The target was the allosteric (dimerisation) domain-containing protein of the 2-isopropylmalate synthase LeuA type from the Terrabacteria group, possibly just one domain of it. Its site combined an arginine-rich, partly helical C-terminal stretch with a turn between two strands and nearby loops.

Target sequence: MGMMARLRVAGVRVERTPGRVAVSVNLLHNDTMLSARVERPAGESAGVQVAAEAAVEAVRKAAAPGTAFTLQRASSHLVSAGPAVVAHIVVETPRGQEHLVGSALGRGGPLEDAAVAAVVDAVDRRLAWLLRR

Starting antibody Fv: VH: EVQLVQSGAEVKKPGSSVKVSCKASGYTLDNVNVSWVRQAPGQGLEWMGEISTGYGITYYAQKFQGRVTITADESTSTAYMELSSLRSEDTAVYYCAREDPEKEIPLGYWGQGTLVTVSS VL: NFMLTQPHSVSESPGKTVTISCTRSSGSIKSSYVQWYQQRPGSAPTTVIYRNSKRPSGVPDRFSGSIDSSSNSASLTISGLKTEDEADYYCQSFDSSTDSSVFGGGTKLTVL

This is the structural model for those sequences.
């Protein structure tokens, strides 16, 4: 059976206004657009964290029955290939609790894009168990 | 109410194959996990594999890898298990079991079982 | 895959309480949820406990499930035993390292 990615990033939009950061995420799942927007007070909140929160919120809209996602942390790290984002997600499922870790390189663009990609990477490892149409 | 109805009993010769069907009545096999479990006479339950019908992804117990094929046809609400190269020790009752996604029970519905007898 | 070990048989009198154990051979019992199935002779199994301790609707509250990390085991407890509880009982869990389900060997409960 051929494997084709059924969850991919369709768009990430970061809006910064005085005092606030908002990230809008569009994910494409089996021809369905999953969309979410998360807005937080600016200050010292990392855009990476807000982007990961929005990605998780979008993923929740396709969650399989009995499946609940919690973002534990999204953080940037310098690796030998440049900056990367690591996302740590805890998932409650009917089979038990799982810890998922995903990562993505920044590739010279906004780290918010990498944060969303890291969340998708984490979920993609167990896609058939975590998401439903 | 979900009900799983399996195909009838079969008598097979060694070396042949059997394909057991499992039809969900009154409901579809839409985006659910369907498992196959067998039970030899006087023995316990043995998991054979499962299919995630939403993605068509299958998982097989190592013991059956290469001999078992699990499929599903969403349009007819029917799952299938095919076991090849049959031997006498494959004589068993074969069950399908479907998750109950609304109640979050992994093997919430069971079919009535299909006896497959392998004899020369 | 890990193994789930159950006693071969247990027996107890009507009205009393019985506990059936299910010990996991490797990895933590907490890694995946444990289910319990009841199977009467000639019948398909039915779920009496899922997610360690939850009862499907229609299962009497005298059935309870628990896990114990120190013994790396799960337990099915049936209080107020009735003759209709006489059946085979199987525990089951999931092995995420091999994407498989694992059943215990089964326990025959006799109600004397």
């Amino acid at each position: 059976m051929g494997m084709m990615a059924r969850l991919r990033v369709a768009g990430v939009r970061v809006e910064r206004t005085p005092g606030r950061v908002a990230v809008s995420v569009n994910l494409l799942h089996n021809d369905t657009m999953l969309s979410a927007r998360v807005e937080r007070p600016a200050g010292e909140s990392a855009g990476v964290q807000v982007a990961a929160e929005a990605a998780v919120e979008a993923v929740r809209k396709a969650a399989a029955p009995g499946t609940a996602f919690t973002l534990q942390r999204a953080s940037s790290h310098l690796v030998s290939a440049g900056p990367a984002v690591v996302a740590h997600i805890v998932v409650e499922t009917p089979r038990g609790q799982e810890h998922l870790v995903g990562s993505a390189l920044g590739r010279g663009g906004p780290l918010e894009d990498a944060a969303v990609a890291a969340v998708v990477d984490a979920v993609d490892r167990r896609l058939a168990w975590l998401l439903r149409r | 109410e979900v009900q799983l109805v399996q195909s009838g009993a079969e008598v097979k010769k060694p070396g042949s194959s059997v394909k057991v069907s499992c039809k969900a009545s009154g409901y579809t096999l839409d985006n659910v996990n369907v498992s196959w479990v067998r039970q030899a006479p006087g023995q316990g339950l043995e998991w054979m594999g499962e299919i995630s019908t939403g993605y068509g992804i299958t998982y097989y117990a190592q013991k059956f890898q290469g001999r078992v094929t699990i499929t599903a046809d969403e349009s007819t609400s029917t799952a299938y298990m095919e076991l090849s190269s049959l031997r006498s020790e494959d004589t068993a009752v074969y069950y399908c079991a479907r998750e109950d996604p609304e109640k979050e029970i992994p093997l919430g519905y069971w079919g009535q079982g299909t006896l497959v007898t392998v004899s020369s | 895959n890990f193994m789930l070990t159950q006693p071969h048989s247990v027996s107890e009198s009507p009205g009393k309480t019985v506990t059936i154990s299910c010990t996991r051979s490797s990895g933590s019992i907490k890694s995946s949820y444990v289910q319990w199935y009841q199977q009467r002779p000639g019948s398909a199994p039915t779920t009496v406990i899922y997610r360690n301790s939850k009862r499907p609707s229609g299962v009497p509250d005298r059935f309870s499930g628990s896990i114990d990390s120190s013994s790396n085991s799960a337990s099915l407890t049936i209080s107020g035993l009735k003759t209709e509880d006489e059946a085979d009982y199987y525990c089951q869990s999931f092995d995420s390292s091999t994407d498989s389900s694992v059943f215990g060997g089964g326990t025959k409960l006799t109600v004397l």

Numbering is sequential along each chain; antibody residues are marked heavy or light, and the others belong to the target. All structures and outcomes were computed, and none was measured.

The first variant had tyrosine in place of light Arg51, a CDR-L2 residue that only grazed Pro94. Predicted affinity was lower than for the starting design. The complex could not be modelled with confidence, and so faint an original contact did not explain the loss.

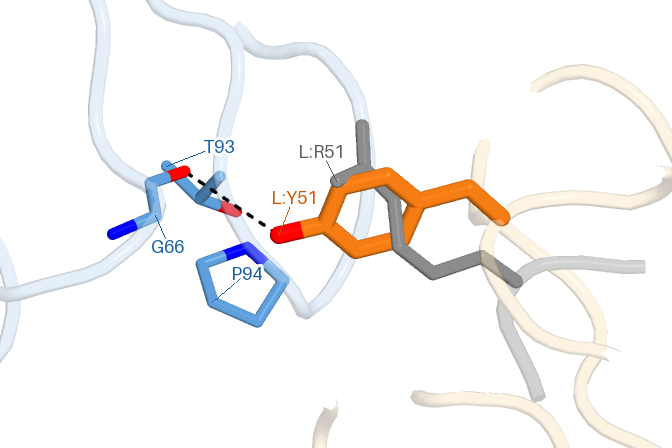
Tyrosine (orange) in place of light Arg51 (gray), with target Gly66, Thr93 and Pro94 (blue). Throughout, dashed lines are the polar contacts of just the one model drawn; only those that persist from model to model count as bonds in the text.

Valine in place of heavy Pro101 altered a CDR-H3 residue resting against Pro65. The substitution was predicted to be harmless, but offered no gain and was not kept. Valine met the same proline, suggesting that either small nonpolar side chain could serve.

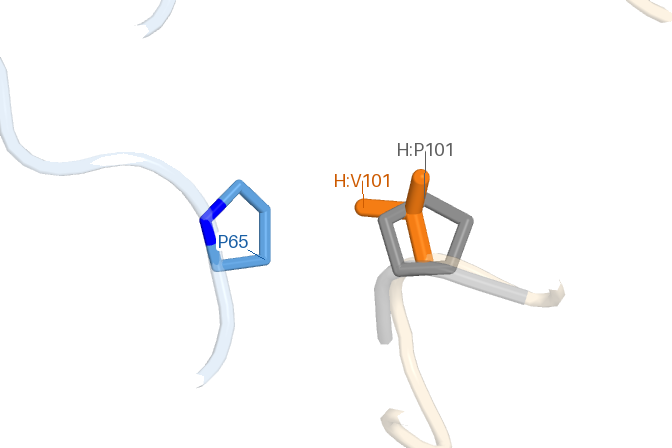
Valine in place of heavy Pro101, beside target Pro65.

In CDR-H2, tryptophan was tried in place of heavy Ile57, which lay against Met3 and Ala128. The calculation disfavored it. No reliable pose emerged; the indole may have been too bulky for this spot.

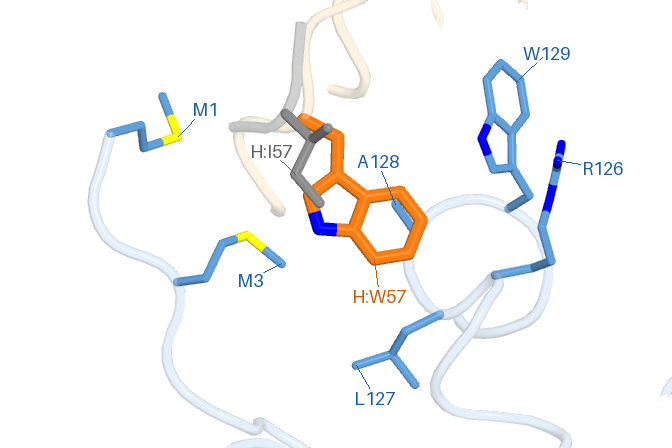
Tryptophan in place of heavy Ile57, laid onto the earlier pose, with target Met3, Ala128 and Trp129.

Threonine in place of light Tyr33 removed a CDR-L1 side chain that hydrogen-bonded to Glu92 and covered the turn of Pro94, Arg95 and Gly96. It scored level with the starting design and was not adopted. Threonine kept a backbone-to-backbone bond with Arg95 and hydrogen-bonded to the backbone of Pro94 and Arg95, while light Arg51 settled against Pro94. These contacts perhaps offset the missing ring.

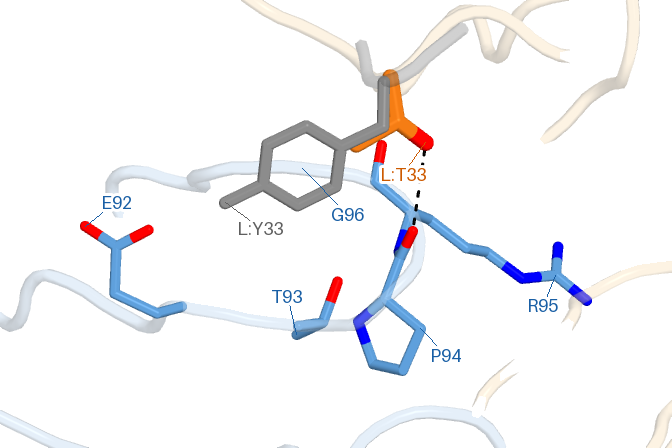
Threonine in place of light Tyr33, with target Glu92 through Gly96.

Heavy Tyr55, in CDR-H2, hydrogen-bonded to His29 and leaned on Leu127 and Ala128. With threonine in its place, the predicted effect was negative. The pose was uncertain, but a short side chain plausibly could not span these partners.

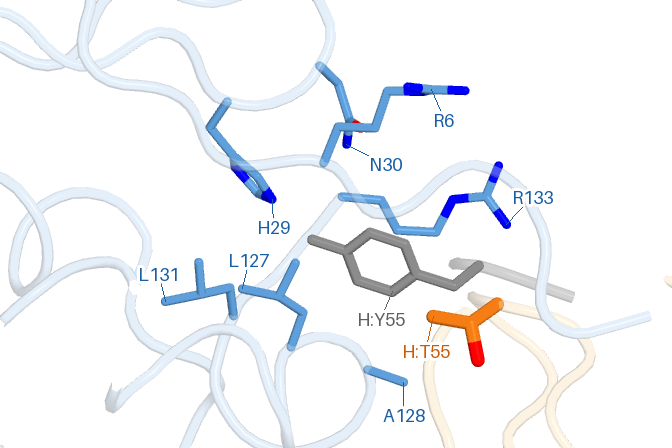
Threonine in place of heavy Tyr55, with target His29, Leu127 and Ala128.

Arginine in place of heavy Tyr55 changed the same partner of His29, Leu127 and Ala128. Predicted affinity hardly moved, and tyrosine stayed. Arginine lay against Arg133 despite their like charges, and some heavy-chain packing on Trp129 and Arg132 disappeared. The contacts did not explain this tolerance, though reach may have mattered more than aromaticity.

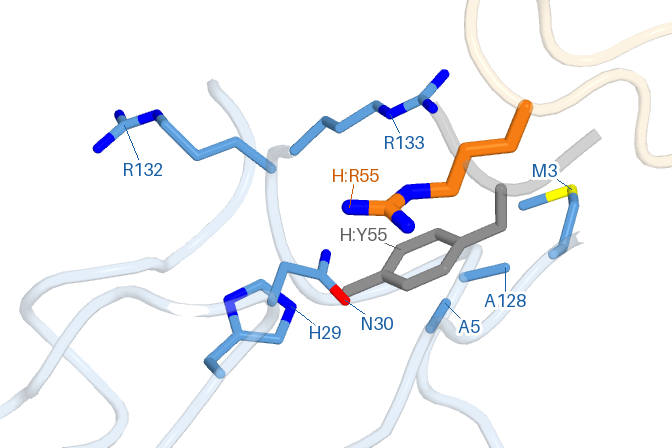
Arginine in place of heavy Tyr55, with target His29, Ala128 and Arg133.

Another variant carried tyrosine in place of heavy Asn31, which touched Arg132 from CDR-H1 and hydrogen-bonded to it through its own backbone. It scored below the starting design. With no trustworthy pose, crowding by the larger ring was only a guess.

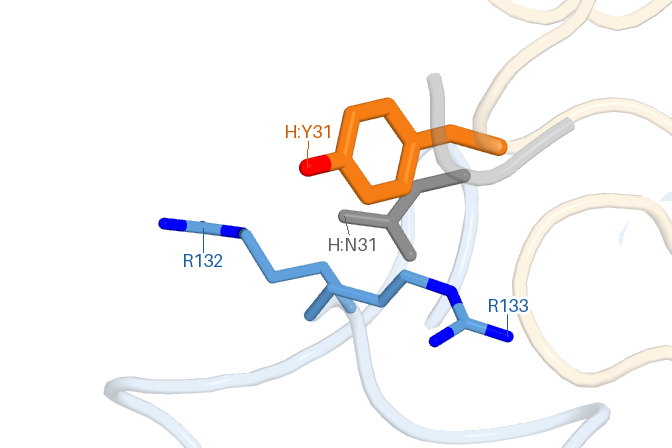
Tyrosine in place of heavy Asn31, near target Arg132 and Arg133.

Threonine in place of heavy Ile57 put a smaller, polar residue where isoleucine had met Met3 and Ala128. The calculation favored this variant, which became the current lead. Only the Ala128 contact remained, so no new interaction explained the gain. Together with the tryptophan result, it suggested a preference for compact side chains.

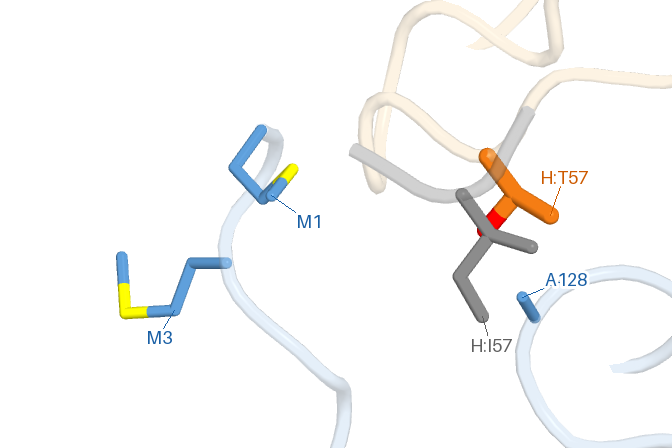
Threonine in place of heavy Ile57, with target Met1, Met3 and Ala128.

On that background came leucine in place of heavy Pro106, a CDR-H3 residue that just brushed Pro94. Predicted affinity was higher, and leucine was carried forward. It packed against both Pro94 and Arg95, probably filling space that proline had left open. Elsewhere, heavy Glu50 gained a hydrogen bond to Trp129, heavy Asn31 reached Arg133, and heavy Glu104 shifted from Pro94 to Pro65.

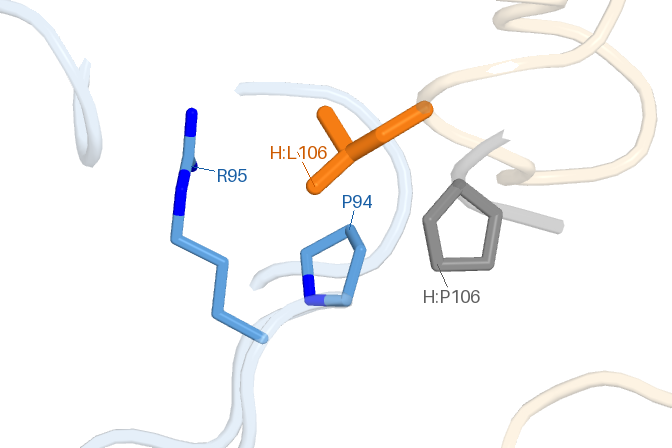
Leucine in place of heavy Pro106, with target Pro94 and Arg95.

Glutamine in place of heavy Glu104 neutralized a CDR-H3 residue lying against Pro65 and Gly66. This was predicted to be harmful. Glutamine hydrogen-bonded to the Gly66 backbone and touched Pro94, but the bonds from heavy Asn31 to Arg132 and heavy Glu50 to Trp129 were lost. Those losses may have outweighed the new contacts.

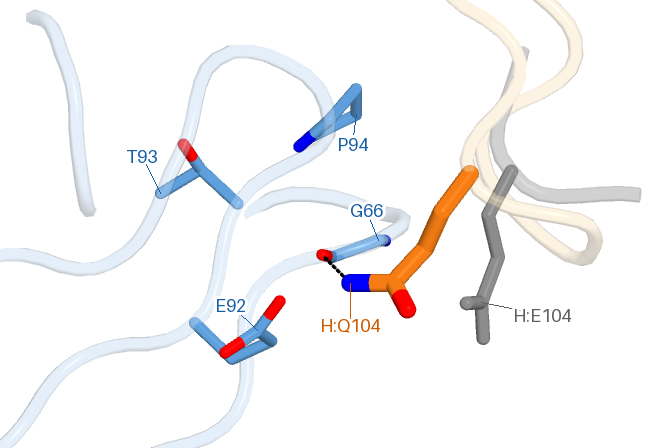
Glutamine in place of heavy Glu104, with the old binder laid onto the new pose near target Gly66 and Pro94.

Heavy Tyr59, in CDR-H2, rested on Trp129. A variant with glutamine in its place scored below the current lead. Glutamine still reached Trp129, but an amide probably made a poorer partner for the indole than a ring did. Heavy Asn31 and heavy Glu50 again lost their hydrogen bonds.

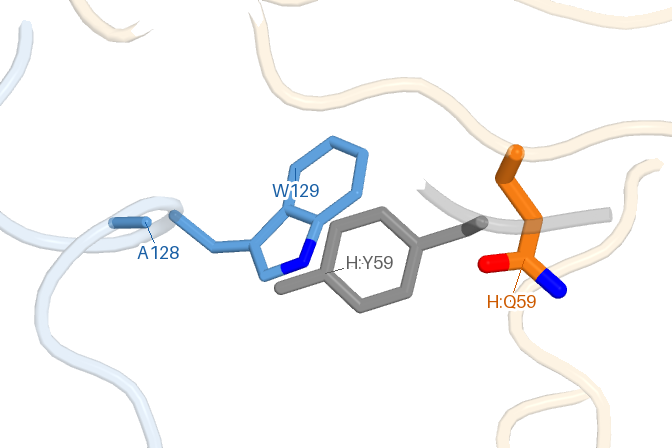
Glutamine in place of heavy Tyr59, with target Ala128 and Trp129.

Tryptophan in place of heavy Tyr59 enlarged the ring facing Trp129. The predicted effect was positive, and the substitution joined the current lead. Tryptophan covered Ala128 as well as Trp129, while heavy Glu50 traded its hydrogen bond to Trp129 for packing. A broad aromatic face seemed to suit this nonpolar patch of helix, consistent with the order of tryptophan, tyrosine and glutamine.

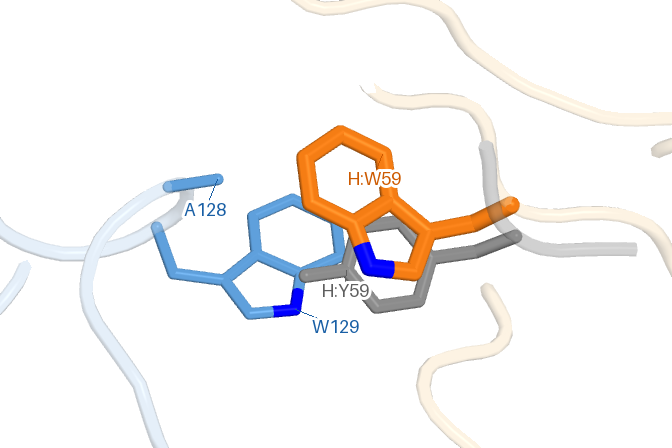
Tryptophan in place of heavy Tyr59, with target Ala128 and Trp129.

Aspartate was tried in place of light Tyr33, which still bonded to Glu92 and covered the turn. Predicted affinity was far lower. Aspartate only skimmed Thr93 through Gly96, and even the backbone bond to Arg95 vanished. Repulsion from Glu92 likely compounded the loss of the ring.

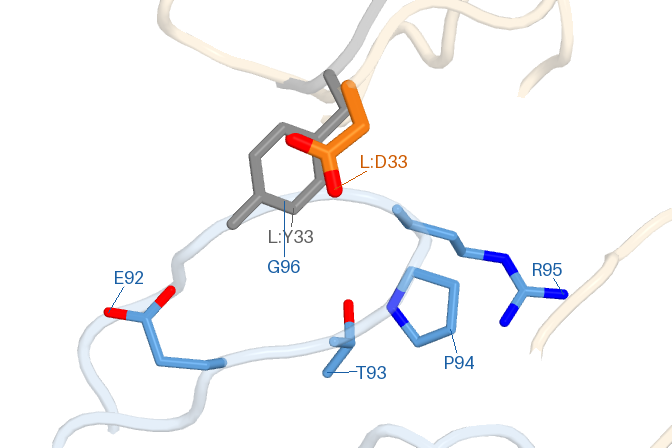
Aspartate in place of light Tyr33, with target Glu92 through Gly96.

Threonine in place of light Tyr33 was then revisited in the current lead, where tyrosine held its original contacts with Glu92 and the turn. The calculation disfavored it. Threonine retained hydrogen bonds to the turn's backbone, but light Arg51 gained no Pro94 contact this time. Bonds from heavy Asn31 to Arg132 and light Asp99 to Trp129 also broke. The earlier tolerance apparently depended on the surrounding design.

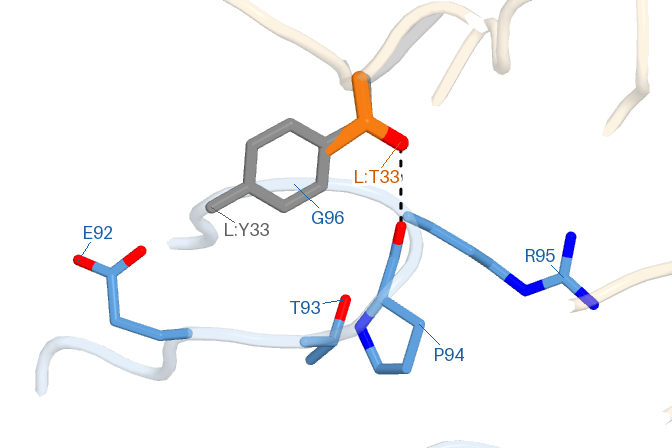
Threonine in place of light Tyr33, beside target Glu92, Pro94 and Arg95.

Glutamate in place of light Asp99 lengthened a CDR-L3 residue that formed a salt bridge with Arg126 and both touched and hydrogen-bonded to Trp129. The variant scored below the current lead. The salt bridge and packing survived, but the bond to Trp129 did not, and heavy Tyr55 lost contact with Arg132 and Arg133. The extra methylene probably left the carboxylate unable to bond to both partners.

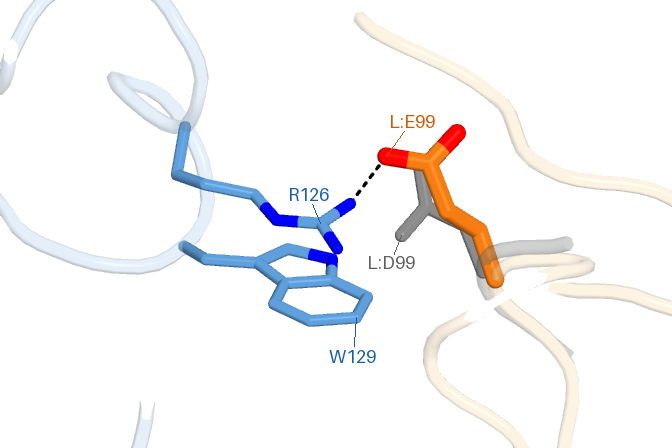
Glutamate in place of light Asp99, with target Arg126 and Trp129.

The best design combined threonine in place of heavy Ile57, tryptophan in place of heavy Tyr59 and leucine in place of heavy Pro106. It scored far above the start, with a confidently predicted interface.

Final sequence: VH: EVQLVQSGAEVKKPGSSVKVSCKASGYTLDNVNVSWVRQAPGQGLEWMGEISTGYGTTWYAQKFQGRVTITADESTSTAYMELSSLRSEDTAVYYCAREDPEKEILLGYWGQGTLVTVSS VL: NFMLTQPHSVSESPGKTVTISCTRSSGSIKSSYVQWYQQRPGSAPTTVIYRNSKRPSGVPDRFSGSIDSSSNSASLTISGLKTEDEADYYCQSFDSSTDSSVFGGGTKLTVL

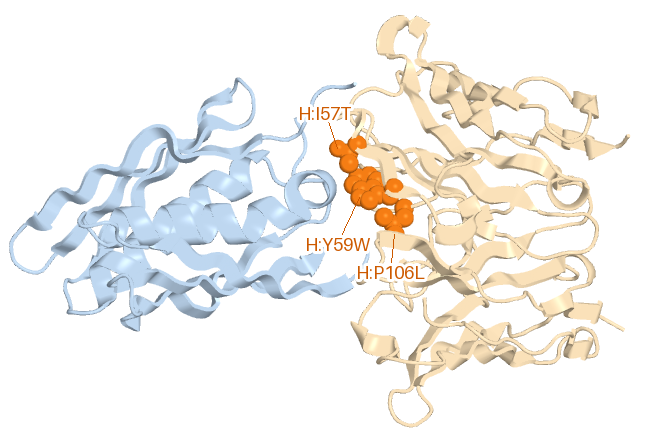
The final complex, with the target pale blue, the binder pale orange and side chains that differ from the start as orange spheres.

Overall, the predictions favored covering two patches. At Ala128 and Trp129, they preferred a large aromatic at heavy 59, a compact residue at heavy 57 and a long side chain, such as tyrosine, at heavy 55. At the Pro94 and Arg95 turn, they preferred leucine at heavy 106 and tyrosine at light 33, with light Phe94 bridging the patches. Acidic residues met the target's arginines: light Asp99 paired with Arg126, heavy Glu99 with Arg132, and heavy Asp30 and heavy Glu74 with Arg133, although only the first was varied. The calculations argued against bulky rings at heavy 31, heavy 57 or light 51, shortening heavy 55, glutamine at heavy 59 or heavy 104, a longer acid at light 99 and, most strongly, aspartate at light 33.